Reshaping a minibinder for a Marinomonas substrate-binding protein

The target is an ABC transporter substrate-binding protein from Marinomonas, possibly just one domain of it. The binder is a helical miniprotein of 65 residues.

Target sequence: MSVRHCIAGALALLGFTLAQAHPHIWVDSDYSLKIDSPSVDAVSAHWEFDLFTSASLIAEFDVDGDGTLDGQEKFNTAEALKNLEKSSYFIRVKVDGEDVTPASYTVTDVEVNNQLLQMELGVSLPNKVNLQSHTLSLAFGDESNYFAMVVPESGLLNLSGRLAETCTPTVRDAEAYQIEAWVDLRCDP

Starting binder: MRKFSKEEILELYREFAKEYRKNDPDYAEYYEAVKDKLIEVFGYSEEQAEEIVSAANYLLRLILY

A model of the two together, with the target as the first chain:
């Protein structure tokens, strides 16, 4: 009540600056891709929520209050996180520089690790991408900047599988301030 | 101000969630209690505490509705 009396003189500007684009939720995020064929049709994304966000999610879904998520609690958390599909999980995909809308998203795992909530997400592409002839590009970004999608300096895209050694991920700085980096992936013929 | 480990903060959320979950279906009393503890015990300003609980509420509304 008393705090409201102090903002009368600049209501529109001060009130709206509190609603402006500064992050409120931080997510450490990265991608993984297993390459056993030159063509891929899916990637995995990994999220680790910040401390306060993790605590509130654990408090919501940890029914027996033991500080972990088990069986049904993990399932219920995964079901709720499907609602982030309306934001595309802040995932950006390009092939040869052209935007690609993923065909589907699947929450494949939810865990608590070091008391932080982590999510694994399967991202299906609408078409197979031959990495020997096309460049796949991946990034994270929330245009509203409510989520800060924080990416690692190395390891934004983690490769595995039989052909991984023939493929070179290249990280580049993004031009948009909501996106920390893009990773471009191409494999040798 | 006292610095708190992430373990101490998570334990605070677990204790409050355990206490209020059964009797507060919209979590209004829970969030006020968390905010009060962030101020009184952990030394956050009212504005910082409000930002923290508002972000948690925003995310829960986003994933539950």
């Amino acid at each position: 009540m008393s705090v409201r009396h102090c903002i009368a003189g600049a209501l529109a500007l001060l009130g709206f600056t509190l609603a402006q684009a500064h992050p409120h939720i931080w997510v450490d995020s990265d991608y993984s891709l297993k390459i056993d064929s030159p063509s891929v049709d899916a990637v995995s994304a990994h999220w680790e929520f910040d401390l306060f966000t993790s605590a509130s999610l654990i408090a919501e879904f940890d029914v027996d209050g033991d500080g972990t998520l088990d069986g049904q609690e993990k399932f219920n958390t995964a079901e709720a996180l499907k609602n982030l599909e309306k934001s595309s999980y802040f995932i950006r995909v390009k092939v040869d520089g052209e935007d690609v809308t993923p065909a589907s998203y699947t929450v494949t795992d939810v865990e608590v690790n070091n008391q932080l909530l982590q999510m694994e997400l399967g991202v299906s592409l609408p078409n197979k991408v031959n990495l020997q002839s096309h460049t796949l590009s991946l990034a994270f970004g929330d245009e509203s900047n409510y989520f800060a999608m924080v990416v690692p300096e190395s390891g934004l895209l983690n490769l595995s599988g039989r052909l991984a050694e023939t493929c070179t991920p290249t990280v580049r700085d993004a031009e948009a301030y909501q996106i920390e980096a893009w990773v471009d992936l191409r494999c040798d013929p | 101000m006292r610095k708190f480990s992430k373990e101490e903060i998570l334990e605070l959320y677990r204790e409050f969630a355990k206490e209020y979950r059964k009797n507060d279906p919209d979590y209004a009393e829970y969030y006020e209690a968390v905010k009060d503890k962030l101020i009184e015990v952990f030394g956050y300003s009212e504005e910082q505490a409000e930002e923290i609980v508002s972000a948690a509420n925003y995310l829960l509304r986003l994933i539950l509705y």

The site centers on a largely helical stretch of the target from Leu51 to Phe61, with a second helical patch around Leu84 and nearby loops and strands. Nothing here is measured at the bench: structures and binding effects all come from a model. Below, changed residues always belong to the binder, and the partners they touch belong to the target.

1. Q: What comes of methionine in place of Tyr13, aspartate in place of Ile52 and tyrosine in place of Leu60? Tyr13 rests on the target's Ala55 and Ser56, Ile52 on Phe52, and Leu60 on Glu60.
A: Predicted affinity falls relative to the start. The model cannot place the variant reliably, so its contacts are unknown. Losing a ring or setting a charge against Phe52 could each be costly.

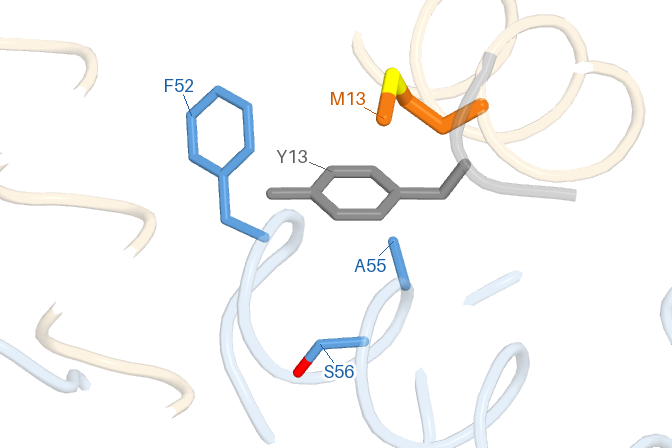
Methionine in place of Tyr13, overlaid on the earlier pose near Phe52, Ala55 and Ser56, with the old side chain gray, the new one orange and target residues blue. Dashes in these pictures mark polar contacts in a single prediction; the description keeps to bonds found in a majority of the models.

2. Q: How about arginine in place of Lys6 and isoleucine in place of Leu59? In the first helix, Lys6 touches Leu51 and hydrogen-bonds to the Asn114 backbone. In the third, Leu59 meets Leu57 and Phe147.
A: The calculation favors the pair, which becomes the best design so far. Both keep their partners, while Arg6 adds Gln115 and Leu116, and Ile59 adds Ile25 and Thr53. Broader packing at either position may explain the gain.

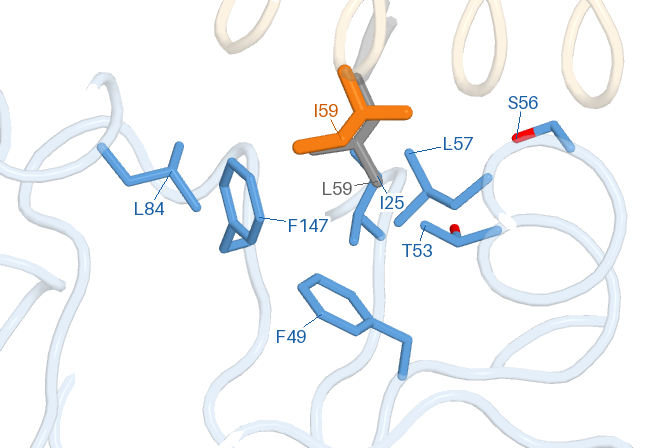
Isoleucine in place of Leu59, among the target's Ile25, Thr53, Leu57 and Phe147.

3. Q: What happens with glutamine in place of Tyr13 and methionine in place of Arg14? Tyr13 covers Ala55 and Ser56, while Arg14 now forms a salt bridge with Asp62 and touches Gly65.
A: Predicted affinity falls sharply, and no dependable pose emerges. Both variants lacking a ring at position 13 have fared poorly, which hints that it matters, though neither isolates it.

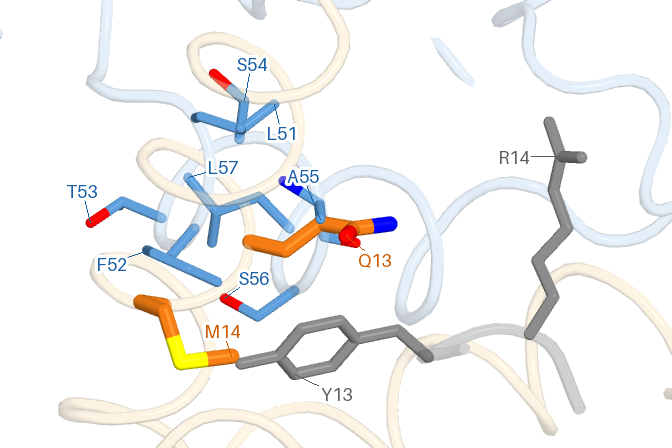
Glutamine in place of Tyr13 and methionine in place of Arg14, overlaid on the earlier pose beside Phe52, Ala55 and Ser56.

4. Q: What about tyrosine in place of Phe4, phenylalanine in place of Tyr13 and leucine in place of Arg14? Phe4, in the opening loop, touches Leu51 and Phe52. The others have the contacts just described.
A: Predicted affinity rises greatly, and all three changes carry forward. Tyr4 keeps only Leu51, Phe13 adds Phe52, and Leu14 lies against Ala59, Asp62 and Gly65. Nonpolar packing along this helix seems to make up for the lost salt bridge.

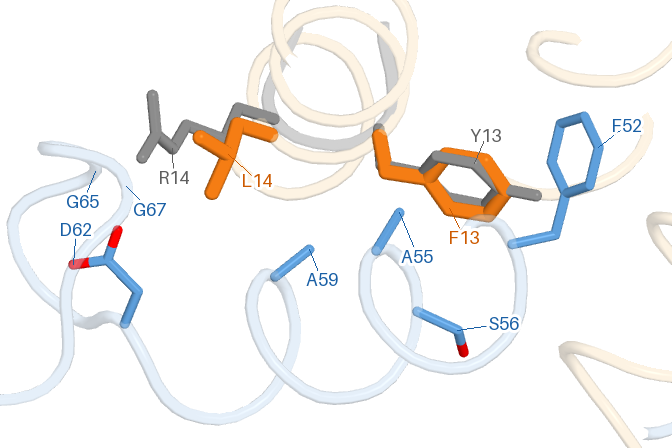
Phenylalanine in place of Tyr13 and leucine in place of Arg14, with the target's Phe52, Ala55, Ala59, Asp62 and Gly65.

5. Q: How does the binder fare with isoleucine in place of both Arg6 and Leu60, and phenylalanine in place of Leu64? Arg6 touches Leu51, Gln115 and Leu116 and bonds to Asn114. Leu60 meets Leu57 and Glu60, and Leu64 meets Glu60 and Phe61.
A: This set is disfavored by the calculation. Ile6 loses Leu51 and the hydrogen bond, which its side chain cannot form, and Ile60 loses Leu57. Phe64 gains Ala80, apparently too little to compensate.

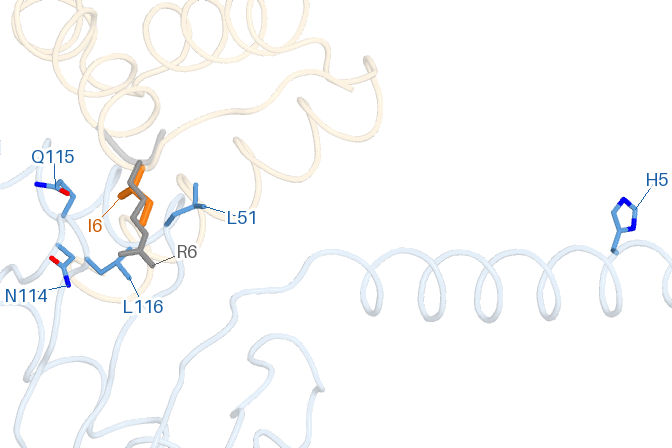
Isoleucine in place of Arg6, near the target's Leu51, Asn114, Gln115 and Leu116.

6. Q: What follows from histidine in place of both Tyr27 and Ile63? Tyr27, in a loop, hydrogen-bonds to Glu60. Ile63 nestles among Leu57, Phe61, Ala80, Leu81 and Leu84, with its backbone bonded to Asn83.
A: Predicted affinity falls steeply. His27 preserves its bond, but His63 touches only Asn83, and the binder's neighboring Leu62 and Leu64 lose packing too. A polar ring probably suits this greasy pocket poorly.

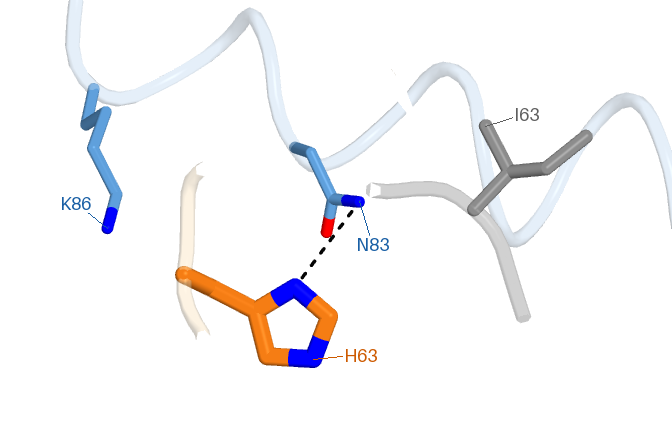
Histidine in place of Ile63, near Asn83 and Lys86, with the old binder overlaid on the new pose.

7. Q: What is the effect of lysine in place of Tyr4, valine in place of Tyr27 and isoleucine in place of Ala55? The old residues contact Leu51, Glu60 and His24, respectively.
A: The calculation strongly disfavors them. Lys4 finds no lasting partner, and Val27 loses the Glu60 bond. Ile55 reaches Ile25 as well as His24, but the pose shifts, perhaps because the space fits alanine better.

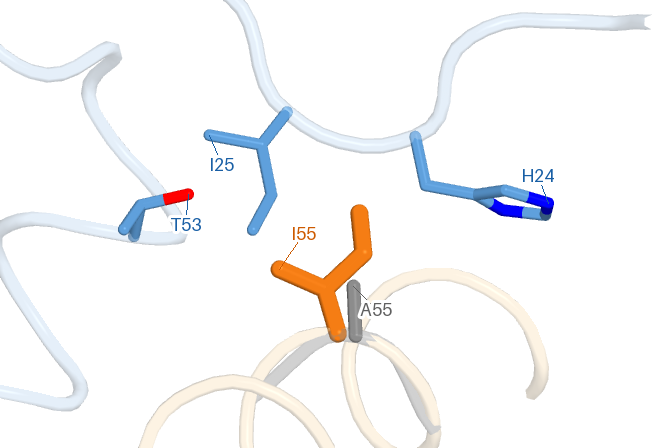
Isoleucine in place of Ala55, near His24, Ile25 and Thr53, with the old binder overlaid on the new pose.

8. Q: And valine in place of Tyr4, with histidine in place of Leu14? Tyr4 leans on Leu51, and Leu14 on Ala59, Asp62 and Gly65.
A: Predicted affinity falls. Val4 makes no consistent contact. His14 hydrogen-bonds to the backbones of Asp62 and Gly65 but leaves Ala59. Polar groups must shed water to make such bonds, so these may not repay the lost packing.

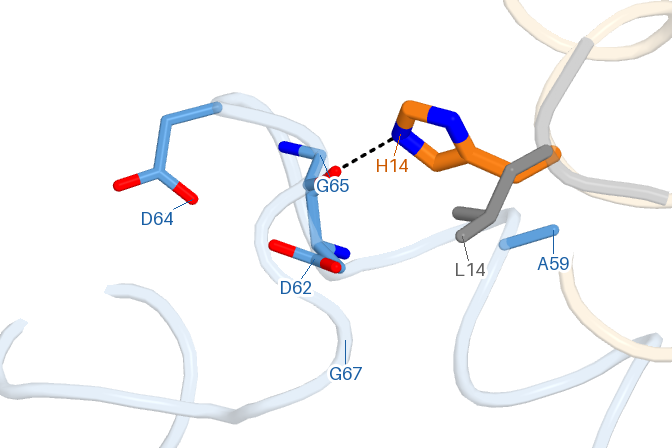
Histidine in place of Leu14, beside the target's Ala59, Asp62 and Gly65.

9. Q: What of threonine in place of Arg6 and tryptophan in place of Arg21? Arg6 spans Leu51 and the Asn114 to Leu116 segment. Arg21 bonds to the Ala59 backbone and forms a salt bridge with Glu60.
A: The pair is disfavored by the calculation. Thr6 keeps the Asn114 bond and adds one to Gln115, but misses Leu51. Trp21 only grazes Glu60. Shorter reach at one position and lost polar contacts at the other are both plausible causes.

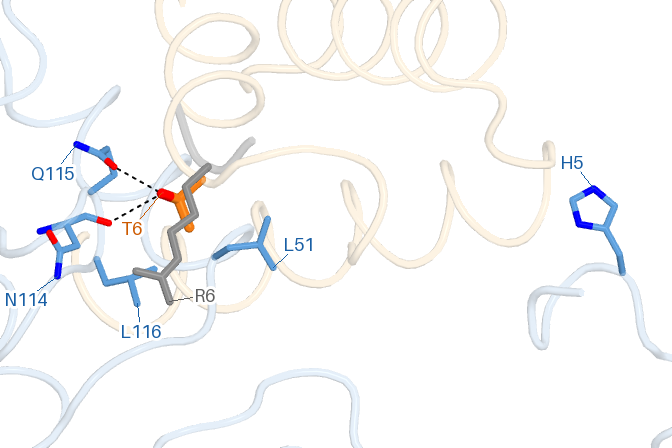
Threonine in place of Arg6, with the target's Leu51, Asn114, Gln115 and Leu116.

10. Q: What results from arginine in place of Ala17 and valine in place of Ile63? Ala17 just brushes the target's Ala59, while Ile63 occupies the pocket around Leu57 and Leu84.
A: Predicted affinity rises, making this the best design so far. Arg17 lies along Ala59 and Glu60 and takes over the Glu60 salt bridge from Arg21, which now bonds to that residue's backbone. The binder's Val63 retains Leu57, Ala80, Leu84 and the Asn83 bond, but gives up Phe61 and Leu81. Arginine's added reach is the likelier source of the gain.

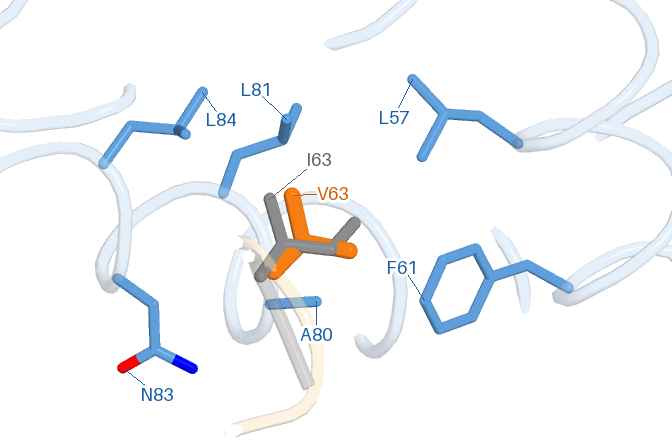
Valine in place of Ile63, surrounded by the target's Leu57, Phe61, Ala80, Leu81 and Leu84.

11. Q: What do we get from methionine in place of Tyr27, glutamate in place of Ile52 and isoleucine in place of Tyr58? Tyr27 both touches and bonds to Glu60, Ile52 sits against Phe52, and Tyr58 against Tyr146.
A: A large fall in predicted affinity. Met27 drops out of steady contact, while Glu52 and Ile58 keep the old partners. Likely costs include the missing hydrogen bond, a charge against a nonpolar ring, and the loss of an aromatic pairing.

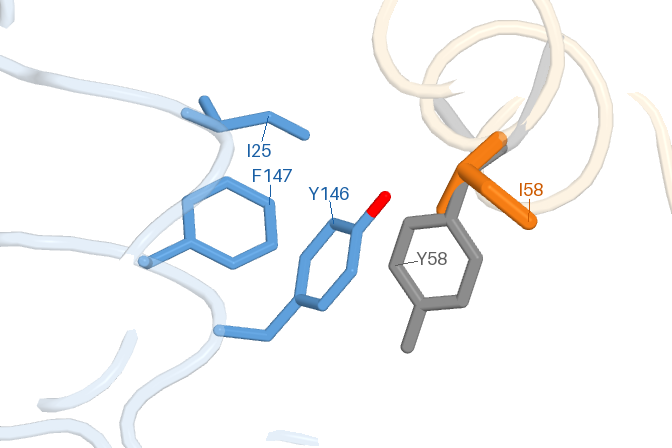
Isoleucine in place of Tyr58, near the target's Ile25, Tyr146 and Phe147.

12. Q: How about aspartate in place of Tyr27 and leucine in place of Glu51? Tyr27 holds Glu60, whereas Glu51, in the third helix, scarcely reaches His22.
A: Predicted affinity falls. The binder's Leu51 stays just as marginal, and Asp27 has no stable contact. Short and negatively charged, aspartate is probably a poor partner for Glu60.

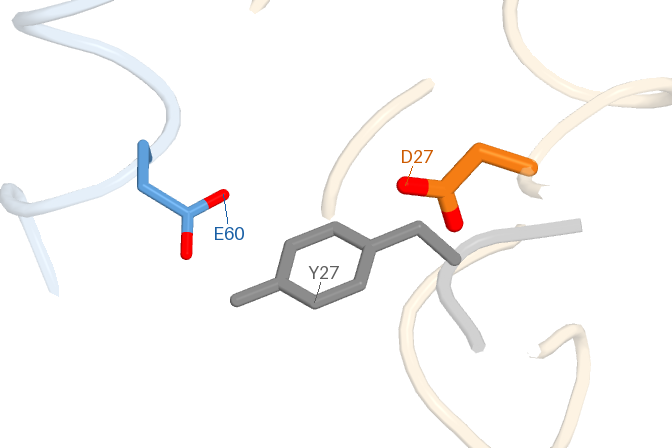
Aspartate in place of Tyr27, shown with the target's Glu60.

13. Q: What happens with lysine in place of Arg2 and asparagine in place of Tyr65? Arg2 has no regular partner, and the terminal Tyr65 only skims Asn83 and Lys86.
A: Predicted affinity is about the same, and the changes are not kept. Both new residues remain peripheral. Tyr4 also slips off Leu51, suggesting that this contact is not essential.

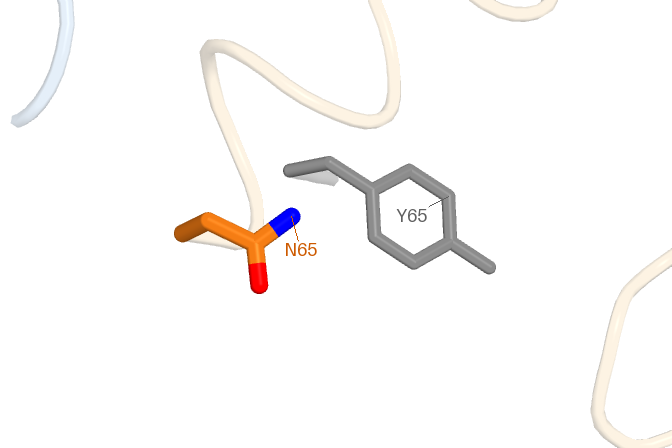
Asparagine in place of Tyr65, with no target residue close enough to draw.

14. Q: What about glutamine in place of Glu8, glutamate in place of Ser54 and, again, asparagine in place of Tyr65? Glu8 lacks a steady contact, Ser54 brushes Tyr146, and Tyr65 brushes Asn83 and Lys86.
A: The calculation shows no real preference, so the best design so far stands. Gln8 stays free, Glu54 grazes Tyr146, and Asn65 grazes Asn83. Elsewhere, the binder's Glu51 bonds to His22 and its Val63 touches Phe61, without evident benefit.

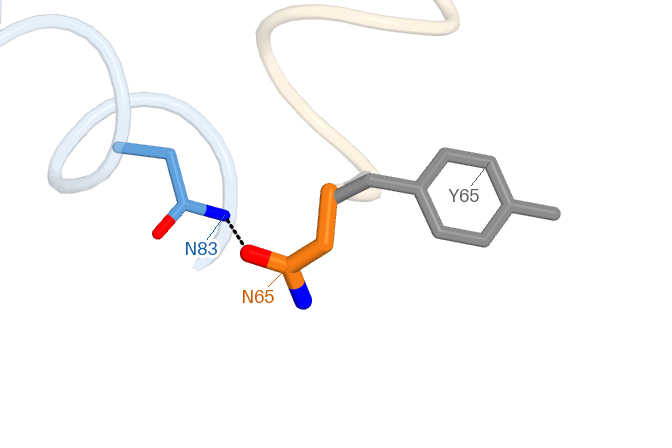
Asparagine in place of Tyr65, near the target's Asn83.

15. Q: What comes of glutamate in place of Lys22, together with asparagine in place of Tyr65? Lys22 sits in a loop without a lasting partner, and Tyr65 lies at the interface's edge.
A: Predicted affinity holds roughly level, and neither change is adopted. Glu22 remains unengaged, while the Asn65 backbone bonds to Lys86. A bond at a chain end may be too exposed to count for much.

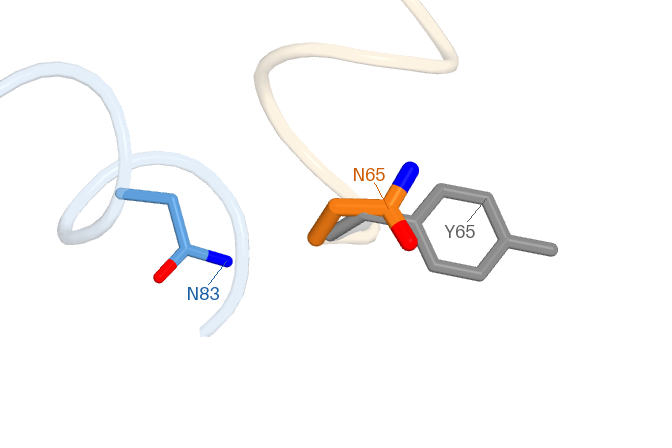
Asparagine in place of Tyr65, drawn alongside the target's Asn83.

The best design overall comes from trial 10 and includes the changes from trials 2 and 4. Its interface is confidently modelled, and the calculation strongly favors it over the start.

Final binder: MRKYSREEILELFLEFRKEYRKNDPDYAEYYEAVKDKLIEVFGYSEEQAEEIVSAANYILRLVLY

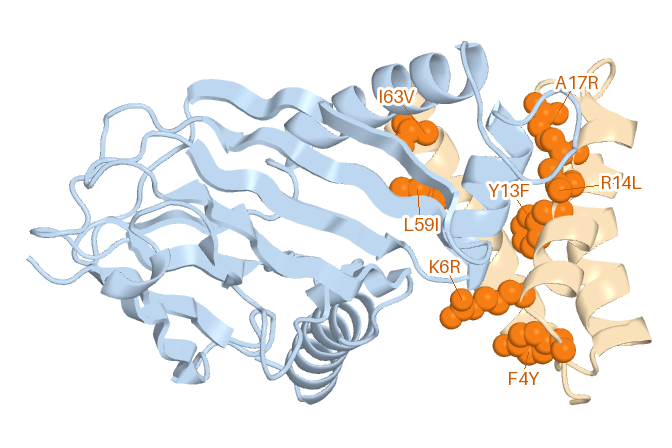
The final complex, with the target pale blue, the binder pale orange and side chains that differ from the start as orange spheres.

So what does this target want? Since changes always came in groups, individual preferences are inferences. Along the binder's first helix, the predictions favor a long hydrogen-bond donor at 6, spanning the target's Leu51 and Asn114, an aromatic ring at 13 over Phe52 and Ala55, and leucine at 14. Around the target's Glu60, they favor arginines at binder positions 17 and 21 and a donor such as tyrosine at 27.

In the binder's third helix, they favor nonpolar side chains at 52 and 59, alanine at 55, tyrosine at 58, leucine at 60, and valine or isoleucine at 63. They argue against acids at 27 or 52, histidine at 14 or 63, short side chains at 6, and removing the ring at 13. Binder positions 2, 8, 22, 54 and 65 appear tolerant of the changes tried.